The binder covers a largely hydrophobic face of beta strands, edged by loops and polar side chains, on a Chloroflexota protein containing the N-terminal domain of the ATP synthase F1 delta/epsilon subunit.

Target: MATEPIHLVVLTPSEVLLASSQVKQVHAHLADGGSIGILPRHAPLIAETVAAPLTYVDEQGRHTLELEPGILHIDRSGVTVLTSGRSHPAQAAQSPVEQADS

Starting nanobody: QVQLQESGGGLVQPGGSLRLSCAASGFTFSDSLMSWVRQAPGEGREWVSDISGDGGFAFYADSVKGRFTIARDNVKNTLYLLMDSLKSDDTAVYYCARLTRRITGDNFTVKLHWGQGTQVTVSS

Structure prediction before any mutation:
């Protein structure tokens, strides 16, 4: 169809966690308690996100990336999420073992 | 050939001010989201501030809100960080950072680029 895809990038201060140019929509959870569905050509926006899944959809289906709190930028270049990193899976609370050695 | 060069760091007393600059070349500066990142001794890197390509949107980490101001000059291709009311916790190497996006056929390549950094030291 004529709809251009979203260019989605997820970053930490030191590395790129995700880069995809084939994204049809992005869903994120915001610090104000709400959530946002982002389609192509979404208006410019900056918002804080919470520790929650970032969900995106492409031709292969729905995908999820567990992220720490961060910042969501929407502009002409696409959607950029700045985060401190990936968060632990939900099972982190079931394994209360501190970091061992390393 | 993206080039970012930070300058303006130095030694300053608590409560002092500094202006950092980042000279940029090799890309369309006015289209790029730009960031300041810092790394204190023995710490990981930390996002400090971000600014949209046209300068219309800016974000600040809670630790610097009200004290730091991000700005850009799209004519001179220069990014700034104006730092006021400096504290010892602000001692770090400061980097300006730019995300490069390139689409070539089926390939989408992304690289986070930053310069050599400029040292800010706030002595007690």
């Amino acid at each position: 169809m004529a709809t251009e895809p979203i260019h989605l990038v997820v970053l930490t201060p030191s590395e790129v966690l995700l880069a995809s140019s084939q994204v049809k929509q992005v869903h994120a959870h915001l610090a104000d308690g709400g959530s946002i569905g982002i389609l192509p050509r979404h208006a410019p926006l900056i918002a804080e996100t919470v520790a929650a899944p970032l969900t995106y959809v492409d031709e292969q289906g729905r995908h999820t990336l567990e992220l720490e709190p961060g910042i969501l930028h929407i502009d002409r270049s696409g959607v950029t999420v700045l985060t401190s990193g990936r968060s632990h899976p939900a099972q982190a609370a079931q394994s209360p073992v501190e970091q061992a050695d390393s | 050939q993206v080039q970012l060069q930070e300058s303006g760091g130095g030694l300053v007393q608590p409560g002092g001010s500094l202006r950092l600059s980042c000279a940029a070349s090799g890309f369309t500066f006015s289209d790029s989201l730009m960031s300041w990142v810092r790394q204190a001794p023995g710490e990981g890197r930390e996002w400090v501030s971000d600014i949209s390509g046209d300068g219309g949107f800016a974000f600040y980490a809670d630790s610097v809100k009200g004290r730091f101001t991000i700005a850009r000059d799209n004519v001179k291709n220069t990014l700034y960080l104006l730092m006021d009311s400096l504290k010892s916790d602000d001692t770090a190497v400061y980097y300006c950072a730019r995300l490069t996006r390139r689409i070539t056929g089926d390939n989408f390549t992304v690289k986070l680029h930053w310069g050599q950094g400029t040292q800010v030291t706030v002595s007690s």

All structures and changes in binding here come from computation, not measurement. Numbering is sequential along each chain, and residues belong to the binder unless assigned to the target.

Problem: Predict how phenylalanine 59 to methionine with arginine 101 to phenylalanine affects complex formation.

Solution: It is predicted to be strongly disfavoured. In the baseline, Phe59 rests on target Ile46, Glu48 and Ile71, while Arg101 hydrogen-bonds to target Thr80. The mutant cannot be placed reliably, and either loss could be responsible.

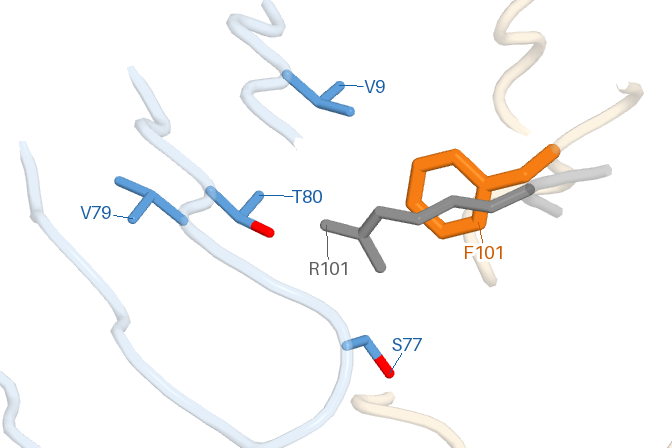
Arginine 101 (gray) to phenylalanine (orange), overlaid on the baseline pose, with target Val9, Ser77 and Thr80 (blue). Here and below, any dashes link polar atoms that lie close in one sampled model; the text counts only contacts that most of the models share.

Problem: Is binding lower or higher after isoleucine 103 to leucine and valine 110 to lysine?

Solution: Much lower, by prediction, with no dependable complex. These CDR3 positions originally meet target His7 and a nonpolar patch (Val9, Val16, Ala19), respectively. Burying lysine's charge on that patch is plausibly costly.

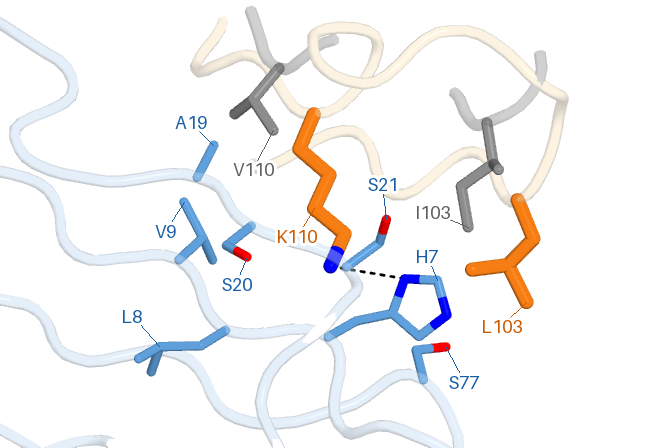
Valine 110 to lysine and isoleucine 103 to leucine, near target His7, Val9 and Ala19.

Problem: Would a mutant with leucine 99 to aspartate and arginine 101 to lysine beat the baseline?

Solution: Probably not; it is predicted to fall far short. Its placement is uncertain, but Leu99 normally lies against target Val9 and Leu11, which offer a carboxylate nothing to replace water.

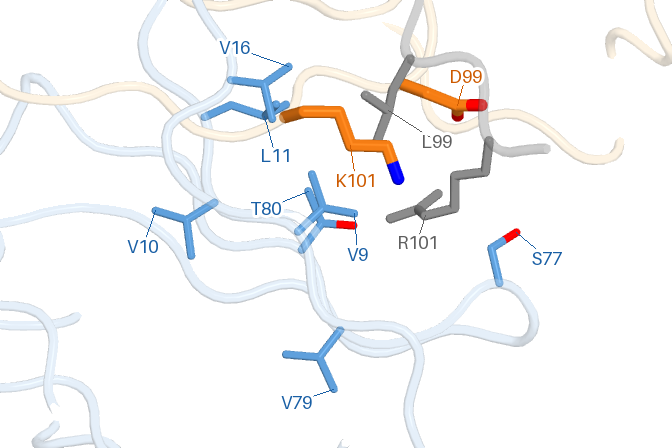
Leucine 99 to aspartate and arginine 101 to lysine, overlaid on the baseline pose, near target Val9, Leu11 and Thr80.

Problem: Predict how leucine 33 to methionine with arginine 101 to tyrosine affects complex formation.

Solution: It is predicted to be essentially unaffected. Met33 in CDR1 keeps contact with target His73 and reaches target Leu82. Tyr101 retains the hydrogen bond to target Thr80, perhaps explaining the tolerance. The baseline stays.

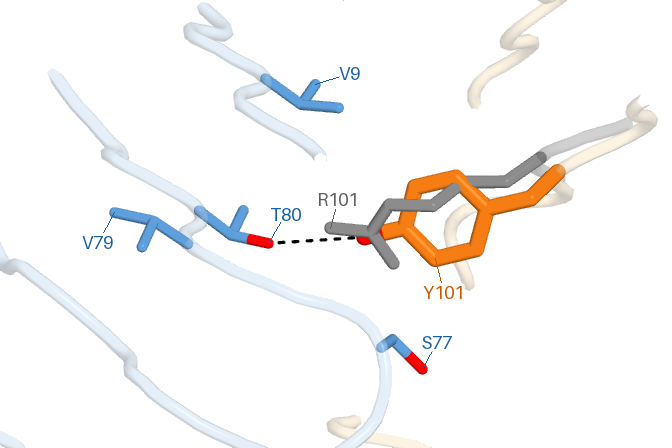
Arginine 101 to tyrosine, beside target Val9, Ser77 and Thr80.

Problem: Is binding lower or higher after alanine 58 to threonine and phenylalanine 108 to leucine?

Solution: Neither; predicted binding is about the same. Position 58 hardly engages the target, and Leu108 holds target Val9 and Ala19 while trading target Ser20 and Ser21 for His7. Neither substitution is kept.

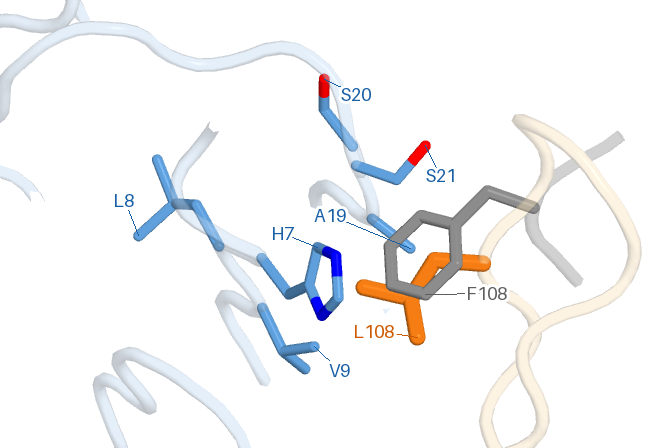
Phenylalanine 108 to leucine, with target His7, Val9 and Ala19.

Problem: If built, would the valine 110 to tryptophan mutant beat the baseline?

Solution: Probably not; weaker binding is predicted, without a trustworthy pose. Tryptophan is hydrophobic but may be too bulky for valine's place against target Val9, Val16 and Ala19.

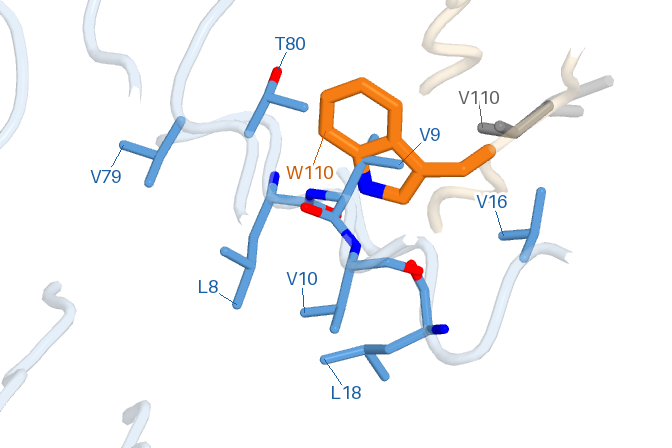
Valine 110 to tryptophan, overlaid on the baseline pose, near target Val9 and Val16.

Problem: Predict the effect of leucine 33 to glycine on complex formation.

Solution: It is predicted to be favoured, and this mutant becomes the baseline. Leucine's packing against target His73 dwindles to a graze, while Arg101 gains a hydrogen bond to the backbone of target Val79. Extra room or flexibility may let the binder settle differently.

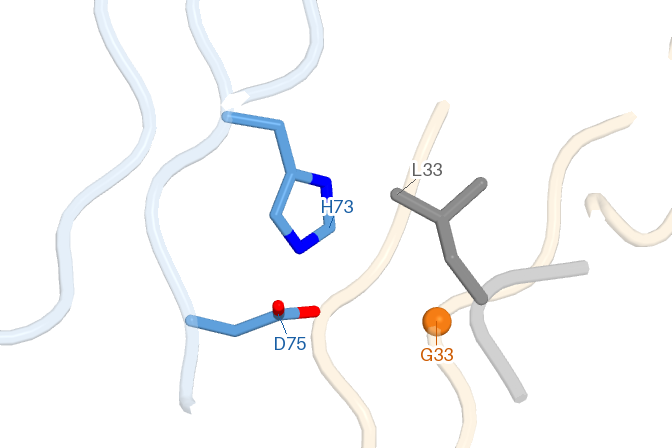
Leucine 33 to glycine, opposite target His73 and Asp75.

Problem: Is binding lower or higher after glycine 33 to serine?

Solution: Far lower, as modelled. Glycine brushes target His73 and Asp75, whereas serine makes no lasting contact. That scarcely explains so large a drop; glycine's backbone freedom may matter.

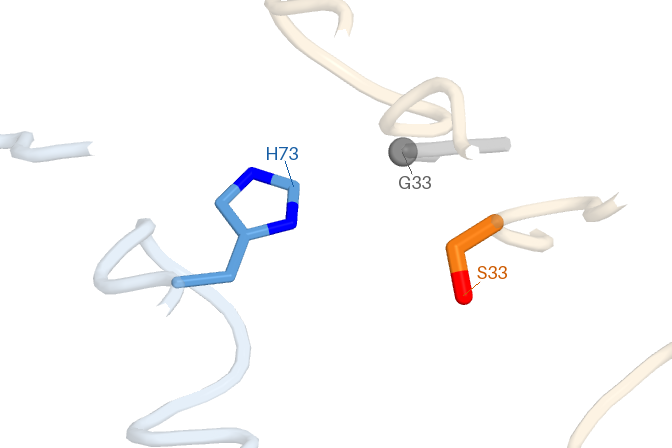
Glycine 33 to serine, near target His73.

Problem: Would phenylalanine 59 to arginine with leucine 112 to valine outdo the baseline?

Solution: Probably not; binding is expected to be far weaker, and no convincing complex emerges. Phe59 had covered target Glu48 and Ile71, and Leu112 target Leu11 and Pro13. Any attraction between arginine and the glutamate apparently cannot offset disrupted packing.

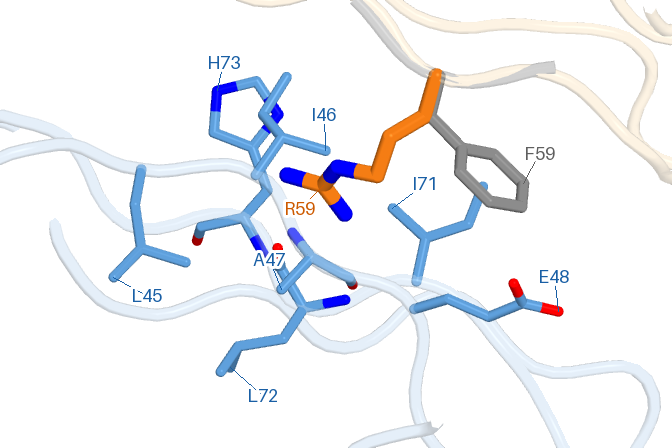
Phenylalanine 59 to arginine, overlaid on the baseline pose, near target Ile46, Glu48 and Ile71.

Problem: Predict the effect of leucine 99 to isoleucine on complex formation.

Solution: It is predicted to be disfavoured. Ile99 keeps target Leu11 but loses target Val9. The isomers branch differently, suggesting that shape matters here alongside hydrophobicity.

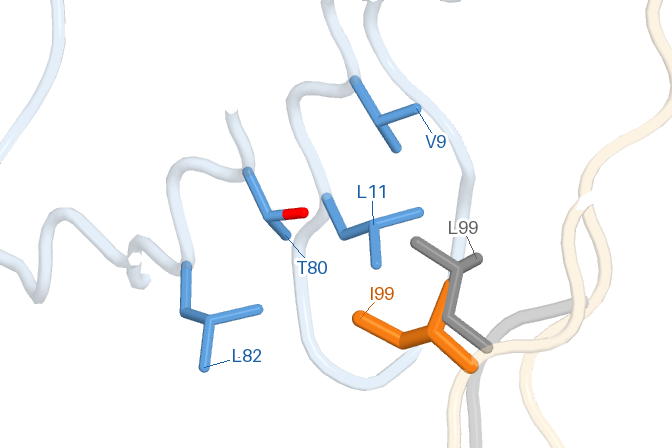
Leucine 99 to isoleucine, with target Val9 and Leu11.

Problem: Is binding lower or higher after aspartate 50 to asparagine and leucine 112 to methionine?

Solution: Lower, by prediction. Asn50 still touches target Leu82 but lacks aspartate's hydrogen bond to target His73. Met112 leaves target Pro13 and only skims target Leu11. Either loss could contribute.

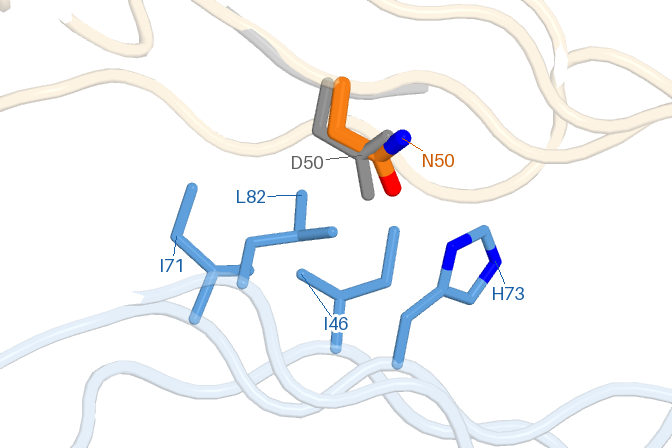
Aspartate 50 to asparagine, near target His73 and Leu82.

Problem: Would a mutant with isoleucine 51 to valine and valine 110 to alanine beat the baseline?

Solution: Most likely, yes; predicted binding improves, and both substitutions are kept. Position 51 remains peripheral, Ala110 holds target Val9 and Val16 without Ala19, and Asp50 gains packing against target Ile71 and His73. Smaller side chains may allow closer seating, though neither earns separate credit.

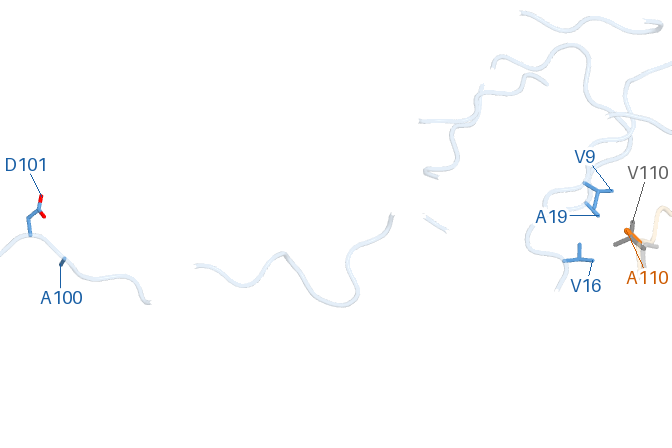
Valine 110 to alanine, with target Val9, Val16 and Ala19.

Problem: Predict the effect of phenylalanine 108 to glutamine on complex formation.

Solution: It is predicted to be heavily disfavoured. Gln108 gains hydrogen bonds to the backbone of target Leu8 and Ser20 but loses target Val9. Such bonds replace ones to water and probably cannot repay the lost hydrophobic burial.

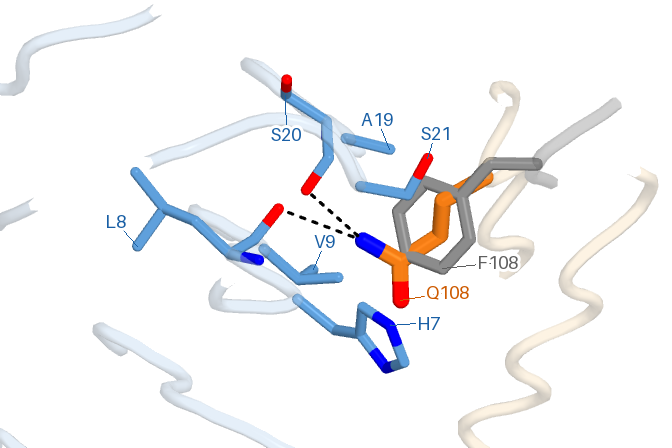
Phenylalanine 108 to glutamine, beside target Leu8, Val9 and Ser20.

Problem: Is binding lower or higher after serine 35 to leucine?

Solution: Much lower, as computed. Leucine presses on target Leu82, which serine only grazes, but Asp50 loses target Ile71 and Arg101 loses its bond to the backbone of target His7. The added bulk may wedge the surfaces apart.

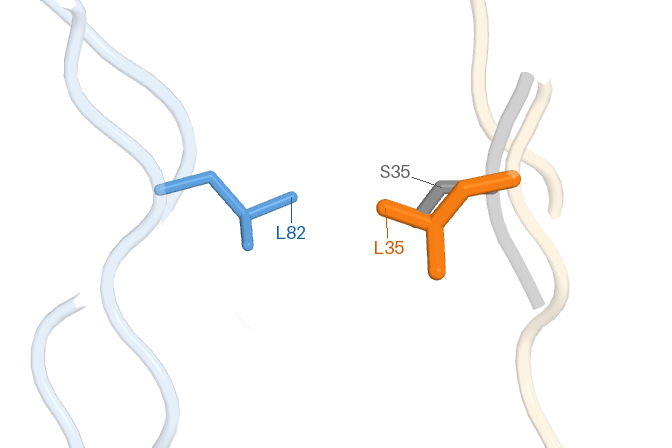
Serine 35 to leucine, facing target Leu82.

Problem: If built, would the arginine 101 to methionine mutant beat the baseline?

Solution: Probably not; it is predicted to fall short. Arg101 now hydrogen-bonds to target Ser77 and Thr80 and to the target backbone at His7, Ser77 and Val79. Methionine lacks the necessary donors and keeps only the packing against target Val9.

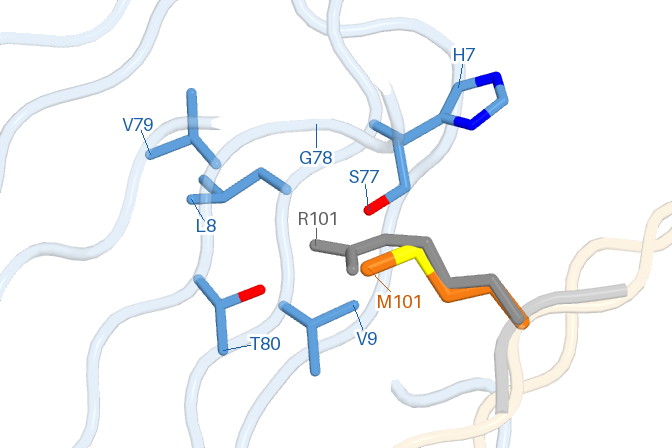
Arginine 101 to methionine, among target His7, Ser77, Val79 and Thr80.

Problem: Predict how phenylalanine 57 to isoleucine with leucine 112 to methionine affects complex formation.

Solution: It is predicted to be disfavoured. Phe57 in CDR2 spans target Pro44, Leu45 and Ile46, while isoleucine reaches only the last. Narrower coverage may be the cost, although position 112 also shifts from target Pro13 to Leu11.

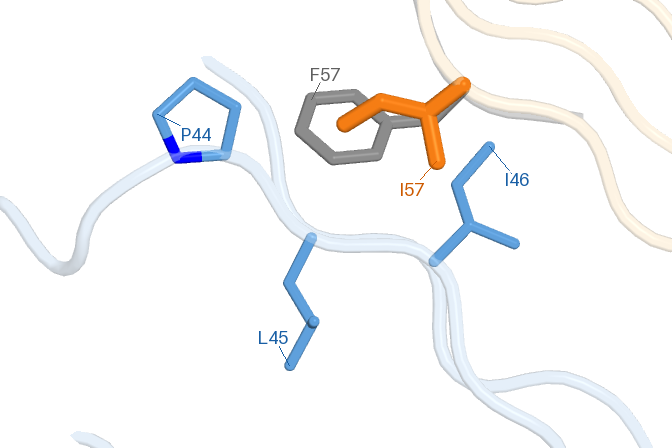
Phenylalanine 57 to isoleucine, with target Pro44, Leu45 and Ile46.

Problem: Is binding lower or higher after leucine 99 to asparagine?

Solution: Far lower, by prediction, with no reliable placement. A polar amide replaces the hydrocarbon against target Val9 and Leu11, suggesting that even uncharged polarity suits this patch poorly.

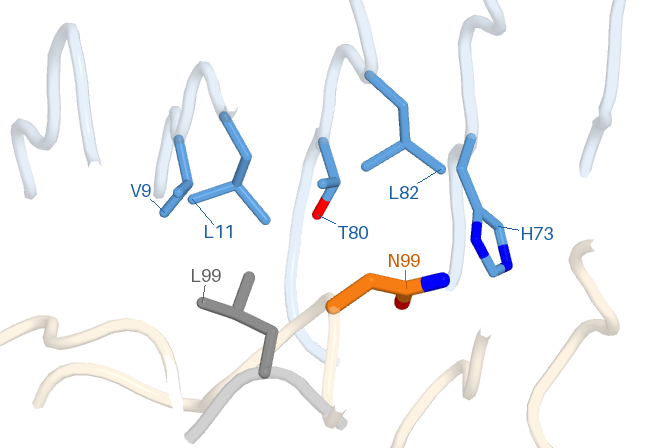
Leucine 99 to asparagine, near target Val9 and Leu11.

Problem: Would glycine 33 to proline with phenylalanine 108 to leucine outdo the baseline?

Solution: Probably not; modelled binding weakens. Leu108 preserves phenylalanine's contacts and Pro33 leans on target His73, but Arg101 loses bonds to the backbone of target His7 and Ser77. Proline's rigidity is the likelier cause, since Leu108 is tolerated in an earlier pairing.

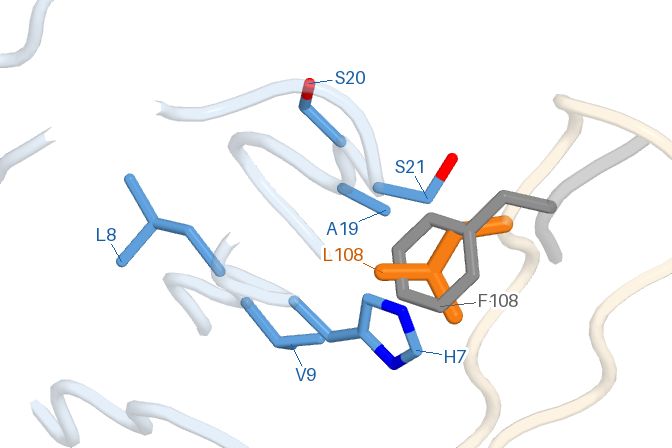
Phenylalanine 108 to leucine, beside target His7, Val9 and Ser21.

Problem: Predict how serine 52 to threonine with phenylalanine 108 to leucine affects complex formation.

Solution: It is predicted to be favoured, and both substitutions are kept. Thr52 sits against target Ile46, which serine hardly reaches. Leu108 gives up target Val9, while Asp106 gains contacts with target Ser21 and Gln22. Threonine's extra methyl plausibly helps, but it is never tested alone.

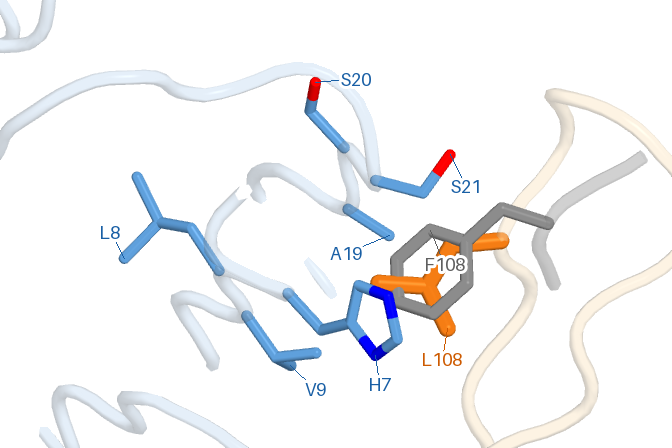
Phenylalanine 108 to leucine, with target His7, Ala19, Ser20 and Ser21.

This mutant is the best overall, predicted to bind far better than the start. It carries Gly33, Val51, Thr52, Leu108 and Ala110.

Final sequence: QVQLQESGGGLVQPGGSLRLSCAASGFTFSDSGMSWVRQAPGEGREWVSDVTGDGGFAFYADSVKGRFTIARDNVKNTLYLLMDSLKSDDTAVYYCARLTRRITGDNLTAKLHWGQGTQVTVSS

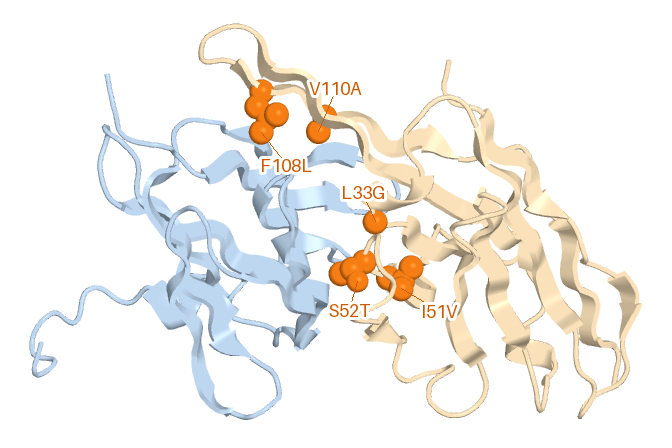
The final complex, with the target pale blue, the binder pale orange and side chains that differ from the start as orange spheres.

Against this target, the predictions favour well-fitted nonpolar side chains across the strands. In CDR3, Leu99, a small residue at 110 and Leu112 cover target Val9, Leu11, Pro13 and Val16, with leucine or phenylalanine alongside at 108. In CDR2, Thr52, Phe57 and Phe59 gather around target Ile46. Framework Trp47, never varied, covers target Leu11 through Pro13 and Leu82.

The favoured polar residues have specific partners: Asp50 bonds to target His73, and Arg101 donates hydrogen bonds around target Ser77 to Thr80. Position 33 does best as glycine. The predictions discourage bulk at 35 and 110, altered branching at 99, and polar or charged groups on the hydrophobic patches, even when they add hydrogen bonds.